Side-chain edits in a minibinder against CutC

The target is CutC, a protein of the PF03932 family.

Target sequence: MKKLEIACFTNASIQIAFENGADRIELCDQMEVGGTTPSIEMVKFASKFNIPKYIMIRPRGGNFIYSDVEFQIMKKSILEFKNQNINGFVFGLLTEDFQVDIAKNKELIQLAHPLPCTFHRAFDQVIEVQQALEDCISCGFENILTSGTKKTALEGKEFIKDLIQQANNRIIIMPGGGVRSSNIEELNSFVNSNWYHSAAITDGYEIANTEEIQNLKQKLHA

Starting binder sequence: MKSGQERFFEILEKQEGISEKEKAHMKFFTKRQGLSDEDWSILAEALAINPDAYRNALYRRLR

Predicted structure:
Amino acid sequence: MKKLEIACFTNASIQIAFENGADRIELCDQMEVGGTTPSIEMVKFASKFNIPKYIMIRPRGGNFIYSDVEFQIMKKSILEFKNQNINGFVFGLLTEDFQVDIAKNKELIQLAHPLPCTFHRAFDQVIEVQQALEDCISCGFENILTSGTKKTALEGKEFIKDLIQQANNRIIIMPGGGVRSSNIEELNSFVNSNWYHSAAITDGYEIANTEEIQNLKQKLHA
Amino acid sequence: MKSGQERFFEILEKQEGISEKEKAHMKFFTKRQGLSDEDWSILAEALAINPDAYRNALYRRLR
């Protein structure tokens, strides 16, 4: 059965995702920069819903090359949220050479242990995609969220399919980036992933749309 | 008249706070996206503000 993660930027989206059959939620703030670390208040609100919750650990928009101060903030956030009723973390750190920063990512994964971690769309910024996949596996990530280095997952579907084959079930390749009910059938027919990621936003609001989530789930099971 | 891509590259080359390595990556990555001329122009305008505005504009459009 194929599974759906919903990116939630508001408390309303959390409730909507839970009520409409999302298999997991990703909690974020600041949709305008692609998602940053959510407030503790949002995480506590999410604890009321019996659904797996992955927490974005991203102190700012912009690039994925962090200073020592910023890295310490990320560590503090993981420690703070580990004490909440949550199920995983989402982050992704690159070197100045646009490679996976293995040492820093491993350190955060160890700090998050035993909670699983997703490497987010910083993956789409790497120069050597095949090496980055192996690096993420060696770090111990559960999932990679990727659009196949393109603007959208549909445009990047060939790379995503290649990544799934190379991964050989050692890590989950989760397509994301413009994934909507209007394209998910074509995308899934081509890449055949087990997990898909969407914000499910259809109308310019920051709130996931009920009907869109229902359509995404239906088309994943058609 | 200059294309949005040509405009973007010209603005990028004038950036003093971006290393040559990062400039090369920005050219590589942005070209890989297969953008329309209009999208290139939007990103060029964002970059003219600052590099973070460019990254936010690109990433926001990709969620």
């Amino acid at each position: 059965m194929k599974k759906l993660e919903i990116a939630c930027f508001t408390n309303a989206s959390i409730q909507i995702a839970f009520e409409n059959g999302a298999d997991r939620i990703e909690l974020c703030d600041q949709m305008e920069v692609g998602g940053t670390t959510p407030s503790i208040e949002m995480v506590k609100f999410a604890s009321k819903f019996n659904i797996p919750k992955y927490i974005m650990i991203r102190p700012r928009g912009g690039n994925f090359i962090y200073s020592d101060v910023e890295f310490q903030i990320m560590k503090k956030s993981i420690l703070e949220f580990k004490n909440q009723n949550i199920n995983g973390f989402v982050f992704g750190l690159l070197t100045e050479d646009f490679q996976v920063d293995i040492a820093k990512n491993k350190e955060l994964i160890q700090l998050a242990h035993p909670l699983p971690c997703t490497f987010h769309r910083a993956f789409d910024q790497v120069i050597e995609v095949q090496q980055a996949l192996e690096d993420c596996i060696s770090c111990g990530f559960e999932n990679i969220l990727t659009s196949g280095t393109k603007k959208t997952a549909l445009e990047g579907k060939e790379f995503i399919k290649d990544l799934i084959q190379q991964a050989n079930n050692r890590i989950i390749i989760m397509p994301g980036g413009g994934v909507r009910s209007s394209n998910i059938e074509e995308l899934n027919s081509f890449v055949n992933s087990n997990w898909y990621h969407s914000a499910a936003i259809t109308d310019g609001y920051e709130i996931a749309n009920t009907e869109e989530i229902q359509n995404l789930k239906q088309k994943l099971h058609a | 008249m200059k294309s949005g891509q040509e405009r973007f590259f010209e603005i990028l080359e004038k950036q003093e706070g971006i290393s040559e390595k990062e400039k090369a990556h920005m050219k590589f990555f942005t070209k890989r996206q297969g953008l329309s001329d209009e999208d290139w122009s939007i990103l060029a305008e964002a970059l003219a503000i600052n590099p973070d505005a460019y990254r936010n504009a690109l990433y926001r459009r990709l969620r």

Every structure and binding outcome here comes from prediction, not from measurement.

1. The starting binder is the first template, and the edit is R to F at position 32. In helix 2, this arginine hydrogen-bonds to the backbone of target D124 and V126 and rests against T149 and K150. The edit is expected to hurt greatly. The variant cannot be placed reliably on the target, possibly because a phenyl ring cannot supply those hydrogen bonds.

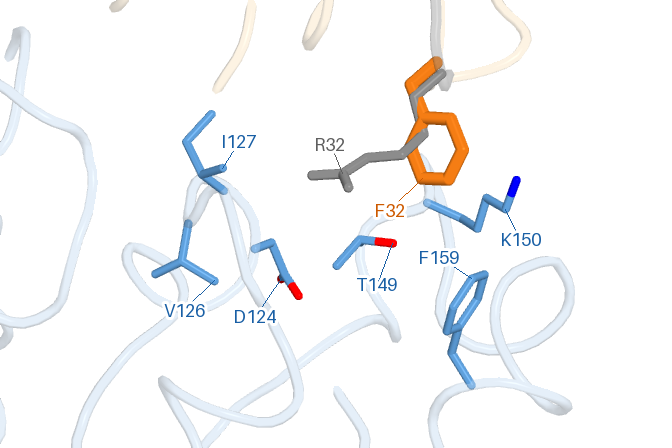
R to F at position 32 near target D124, V126 and K150, with the old side chain gray, the new one orange and target residues blue. Here and below, any dashes link polar atoms that lie close in one sampled model; the discussion ignores those that don't recur across predictions.

2. The edit is N to I at position 56, in helix 4, where asparagine touches target V33 and hydrogen-bonds to the backbone of G62. The modelled interaction gets weaker, so asparagine stays. Isoleucine keeps the V33 contact without the hydrogen bond, suggesting that a branched, nonpolar side chain suits this site poorly.

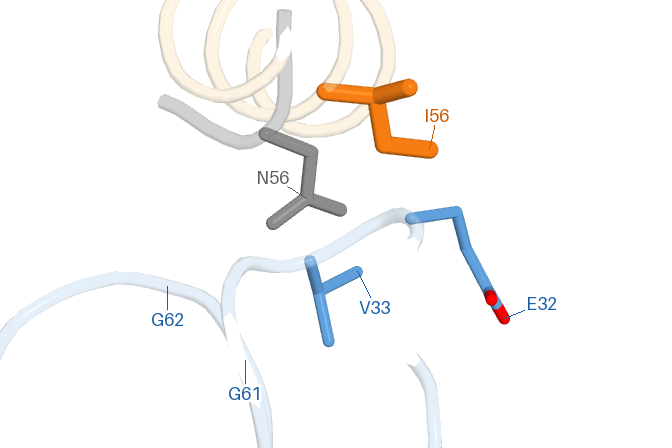
N to I at position 56, with target E32, V33 and G62.

3. The binder's terminal residue changes, R to E at position 63. Arginine lies against target F9, forms a salt bridge with E26, and hydrogen-bonds with G34, G178 and H197. Predicted binding is about the same, and the template is kept. Glutamate still touches F9 but brings a negative charge near E26. The contacts do not explain why this is tolerated.

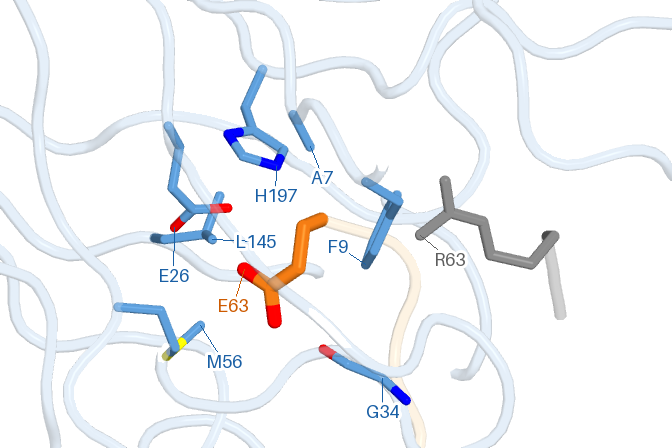
R to E at position 63, with the old binder laid onto the new pose beside target F9, E26 and H197.

4. The edit R to I at position 63 replaces the same arginine, the partner of target F9 and E26. This is expected to make little difference and is not adopted. Isoleucine touches target G34, and its backbone hydrogen-bonds to R180. Since such different side chains fare alike, the terminal arginine probably contributes little.

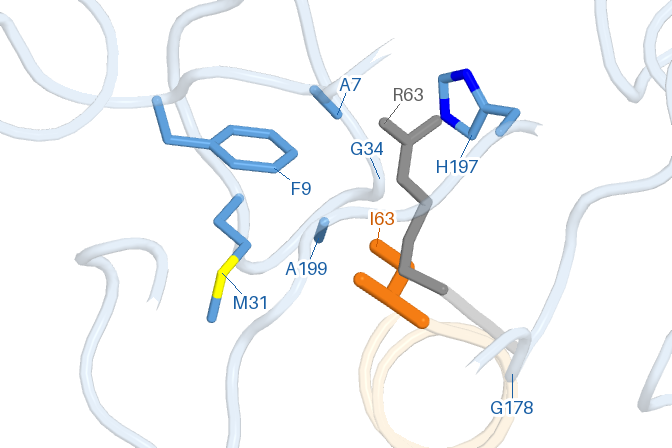
R to I at position 63, with target F9, G34 and H197.

5. In helix 2, the edit is H to Y at position 25. Histidine sits against target F98, Q125 and I127 and hydrogen-bonds to the Q125 backbone. The variant is expected to be a weaker binder and is set aside. Its placement is uncertain, but the larger ring may be unable to reproduce histidine's fit and hydrogen bond.

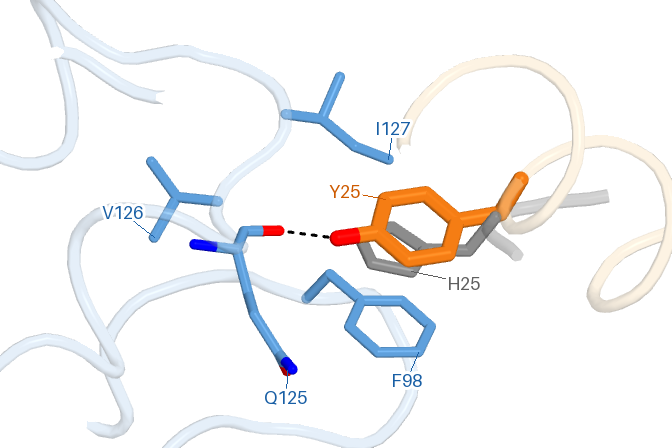
H to Y at position 25, with target F98, Q125 and I127.

6. The edit R to E at position 32 reverses the charge of the side chain that bonds to the backbone of target D124 and V126. The modelled interaction gets much weaker, and arginine stays. No dependable bound arrangement emerges. Glutamate, like phenylalanine, cannot donate hydrogen bonds to backbone carbonyls, which may account for both results.

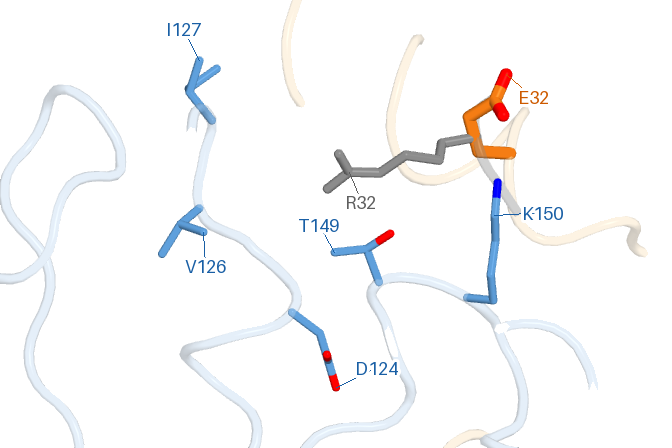
R to E at position 32, with target D124, V126 and K150.

7. The edit is Q to M at position 33, in helix 2. Glutamine hydrogen-bonds to the backbone of target T149 and K151 and leans on K150. This is expected to help greatly, and the variant becomes the template. Methionine only grazes those three residues, while binder L35 and D39 gain packing against target K151. The benefit may therefore come from letting nearby residues settle, more than from methionine's own contacts.

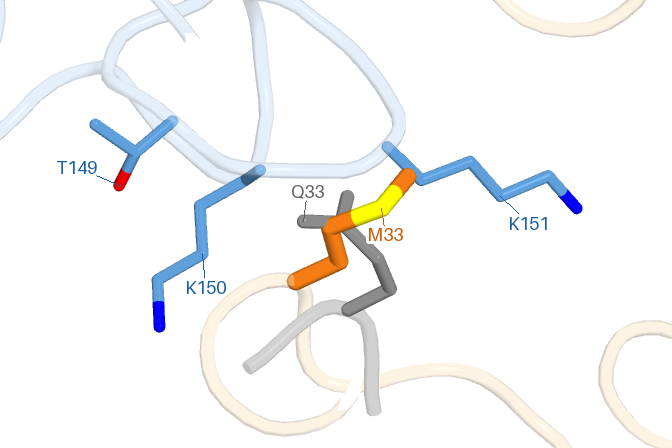
Q to M at position 33, with target T149, K150 and K151.

8. This variant combines M to R at position 33 with R to M at position 63. Binder M33 lightly brushes target T149, K150 and K151, while binder R63 contacts target F9, E26 and G34. Together the edits are expected to hurt, and neither is kept. The new R33 hydrogen-bonds with the target backbone at K150 and K151 but approaches positively charged R121. Binder M63 touches target F9, M31 and G34. Repulsion at position 33 is a plausible cause, although neither edit is tested alone.

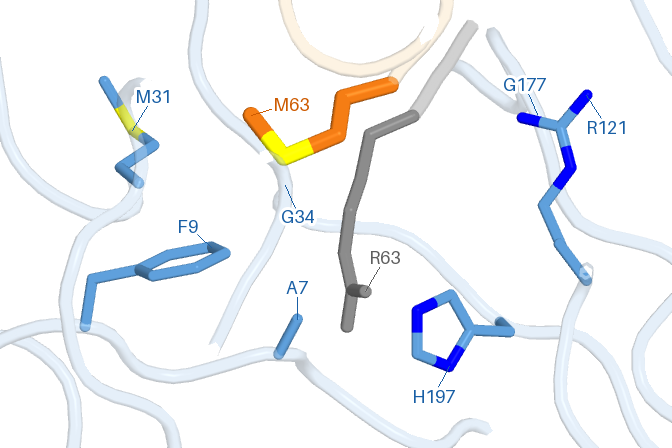
R to M at position 63, with target F9, M31 and G34.

9. The edit F to Y at position 29 adds a hydroxyl to a helix 2 ring that rests on target D124 and Q125. The modelled interaction is essentially unchanged, and phenylalanine stays. Tyrosine touches only Q125, and its hydroxyl appears to find no partner on the target.

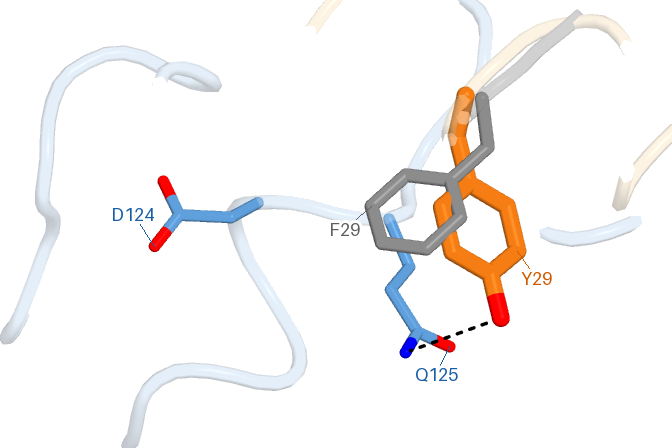
F to Y at position 29, with target D124 and Q125.

10. The edit is N to R at position 56, replacing the asparagine that contacts target V33 and G62. The variant is expected to bind about as well as the template, which is retained. Arginine lies against target E32. Binder K21 gains target F98, binder Y59 trades target F64 for V33, and binder R55 and R60 lose target N63 and E32, respectively. These gains and losses may cancel.

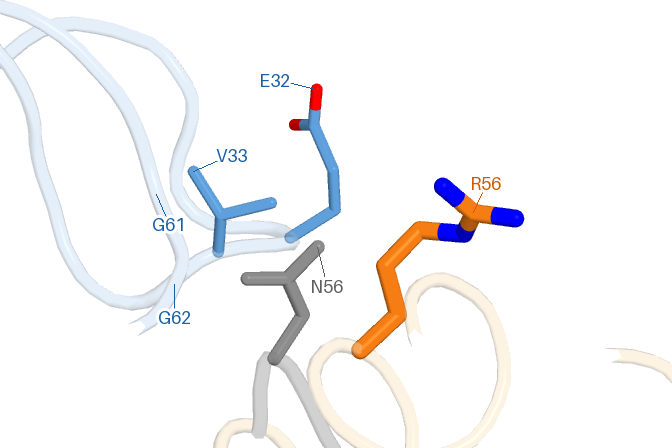
N to R at position 56, with target E32, V33 and G62.

11. Two edits come together, R to T at position 32 and R to S at position 55. Binder R32 hydrogen-bonds to the backbone of target D124, V126 and I127, and binder R55, in helix 4, touches target G62 and N63. A much weaker binder is expected, so both arginines stay. The variant has no reliable placement. Threonine's short reach would fit the earlier results at position 32, but the serine may also contribute.

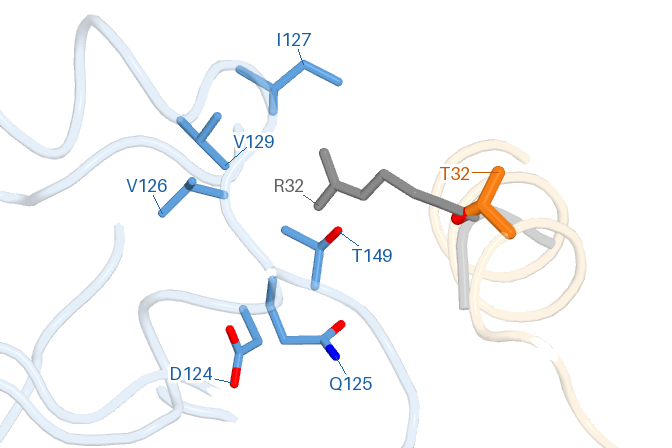
R to T at position 32, with target D124, V126 and I127.

12. The edits are L to F at position 35, a loop residue touching target K151, and R to K at position 60, a helix 4 residue touching target E32. Predicted binding hardly moves, and neither is carried forward. Both new side chains keep the same partners, while binder L62 and R63 gain packing against target R121 and G34, respectively. Preserving a hydrophobic residue at one site and a positive charge at the other probably explains the tolerance.

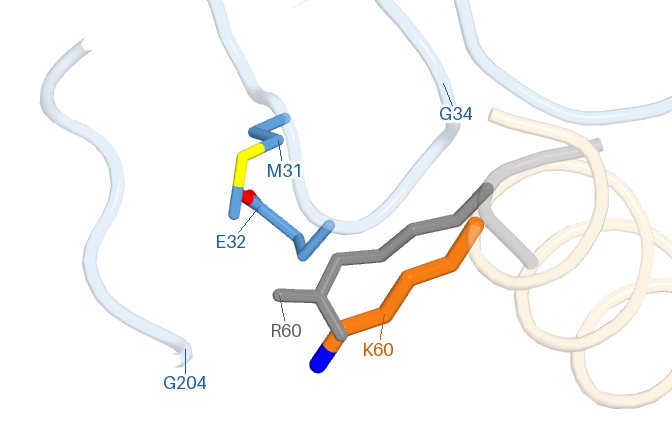
R to K at position 60, with target M31, E32 and G34.

13. Helix 4 receives N to K at position 56 and R to I at position 61. The asparagine contacts target V33 and G62, and the arginine sits near the like charge of target K151. The modelled interaction gets much stronger, making this variant the template. Lysine lies against target E32 and V33, while isoleucine scarcely reaches K151. The binder shifts, with the same gains and losses elsewhere as in variant 10, so those alone seem insufficient. Relief of repulsion near K151 and a positive charge near E32 may both matter, but the credit cannot be divided.

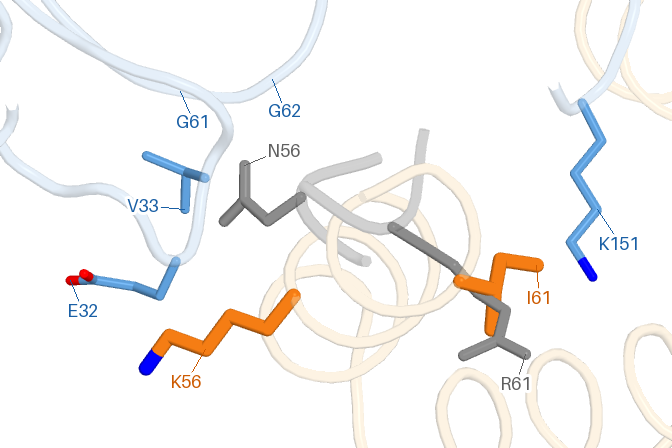
N to K at position 56 and R to I at position 61, with target E32, V33 and K151.

14. The edit is M to E at position 33. In this template, methionine rests against target K150 and shares a backbone hydrogen bond with K151. The edit is expected to hurt severely and is dropped. No trustworthy placement is found, despite the nearby target lysines. One possibility is that a charged group is costly to strip of water here.

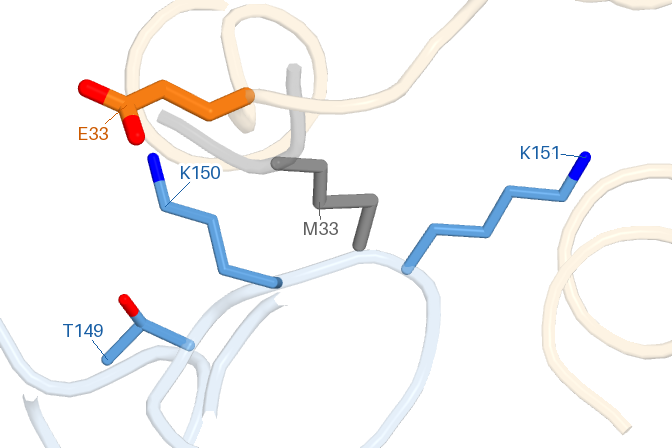
M to E at position 33, with the variant laid onto the template's pose beside target T149, K150 and K151.

15. This variant pairs H to R at position 25 with Y to F at position 59. Histidine contacts target F98, Q125 and I127, while the helix 4 tyrosine touches target V33 and G34 and hydrogen-bonds to R58. The variant is expected to be a far weaker binder, and the template stands. Arginine keeps target F98 and forms a salt bridge with D97 but leaves Q125 and I127. Phenylalanine keeps the packing without the bond to R58. Binder F29 gains target F98 and I127, while binder K21 and M33 lose packing against target F98 and K150, respectively. Either edit could be responsible, since each removes a hydrogen bond.

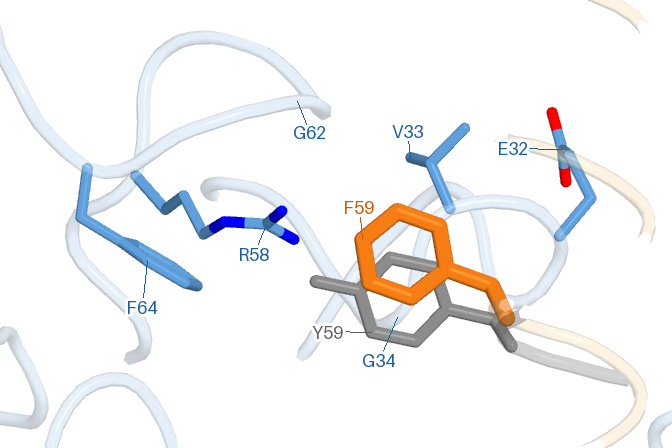
Y to F at position 59, with target V33, G34 and R58.

16. In helix 3, the edit is D to L at position 39, where aspartate lies against target K151 and forms a salt bridge with it. The modelled interaction gets weaker, so aspartate stays. Leucine still touches the lysine but cannot pair with its charge, the likely reason for the loss.

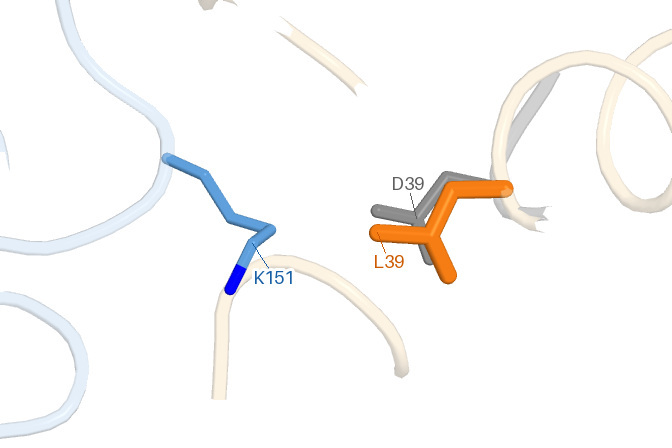
D to L at position 39, with target K151.

The best design overall is variant 13, which carries Q to M at position 33, N to K at position 56 and R to I at position 61. It is expected to be a much stronger binder than the starting design, and its interface is predicted with confidence.

Final binder sequence: MKSGQERFFEILEKQEGISEKEKAHMKFFTKRMGLSDEDWSILAEALAINPDAYRKALYRILR

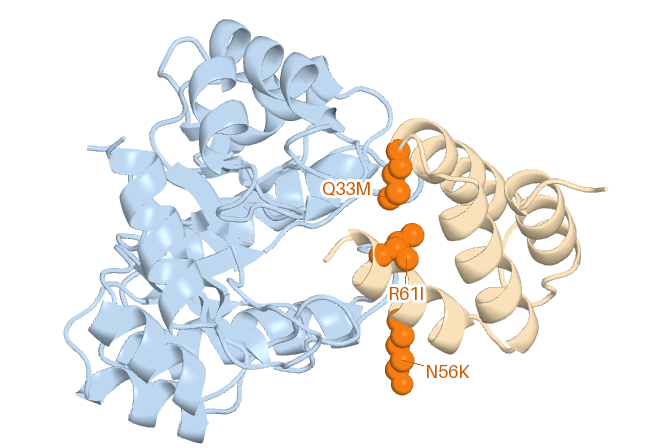
The whole final complex, with the target pale blue, the binder pale orange and the side chains that differ from the start as orange spheres.

The predictions favor a binder anchored by helix 2, with arginine at position 32 bonding to the backbone of target D124 and V126, and histidine at position 25 fitting against target F98, Q125 and I127. Every variant that replaces either fares worse. Position 29 accepts phenylalanine or tyrosine. Around target K150 and K151, the favored binder residues are methionine at 33, a hydrophobic side chain at 35 and aspartate at 39.

On helix 4, the predictions favor lysine at 56, beside target E32 and V33, together with isoleucine at 61. Tyrosine at 59 offers a hydrogen bond to target R58, though its value is not tested alone, and position 63 tolerates very different side chains. The predictions argue against a charge of either sign at 33, isoleucine at 56, and giving up the salt bridge to target K151.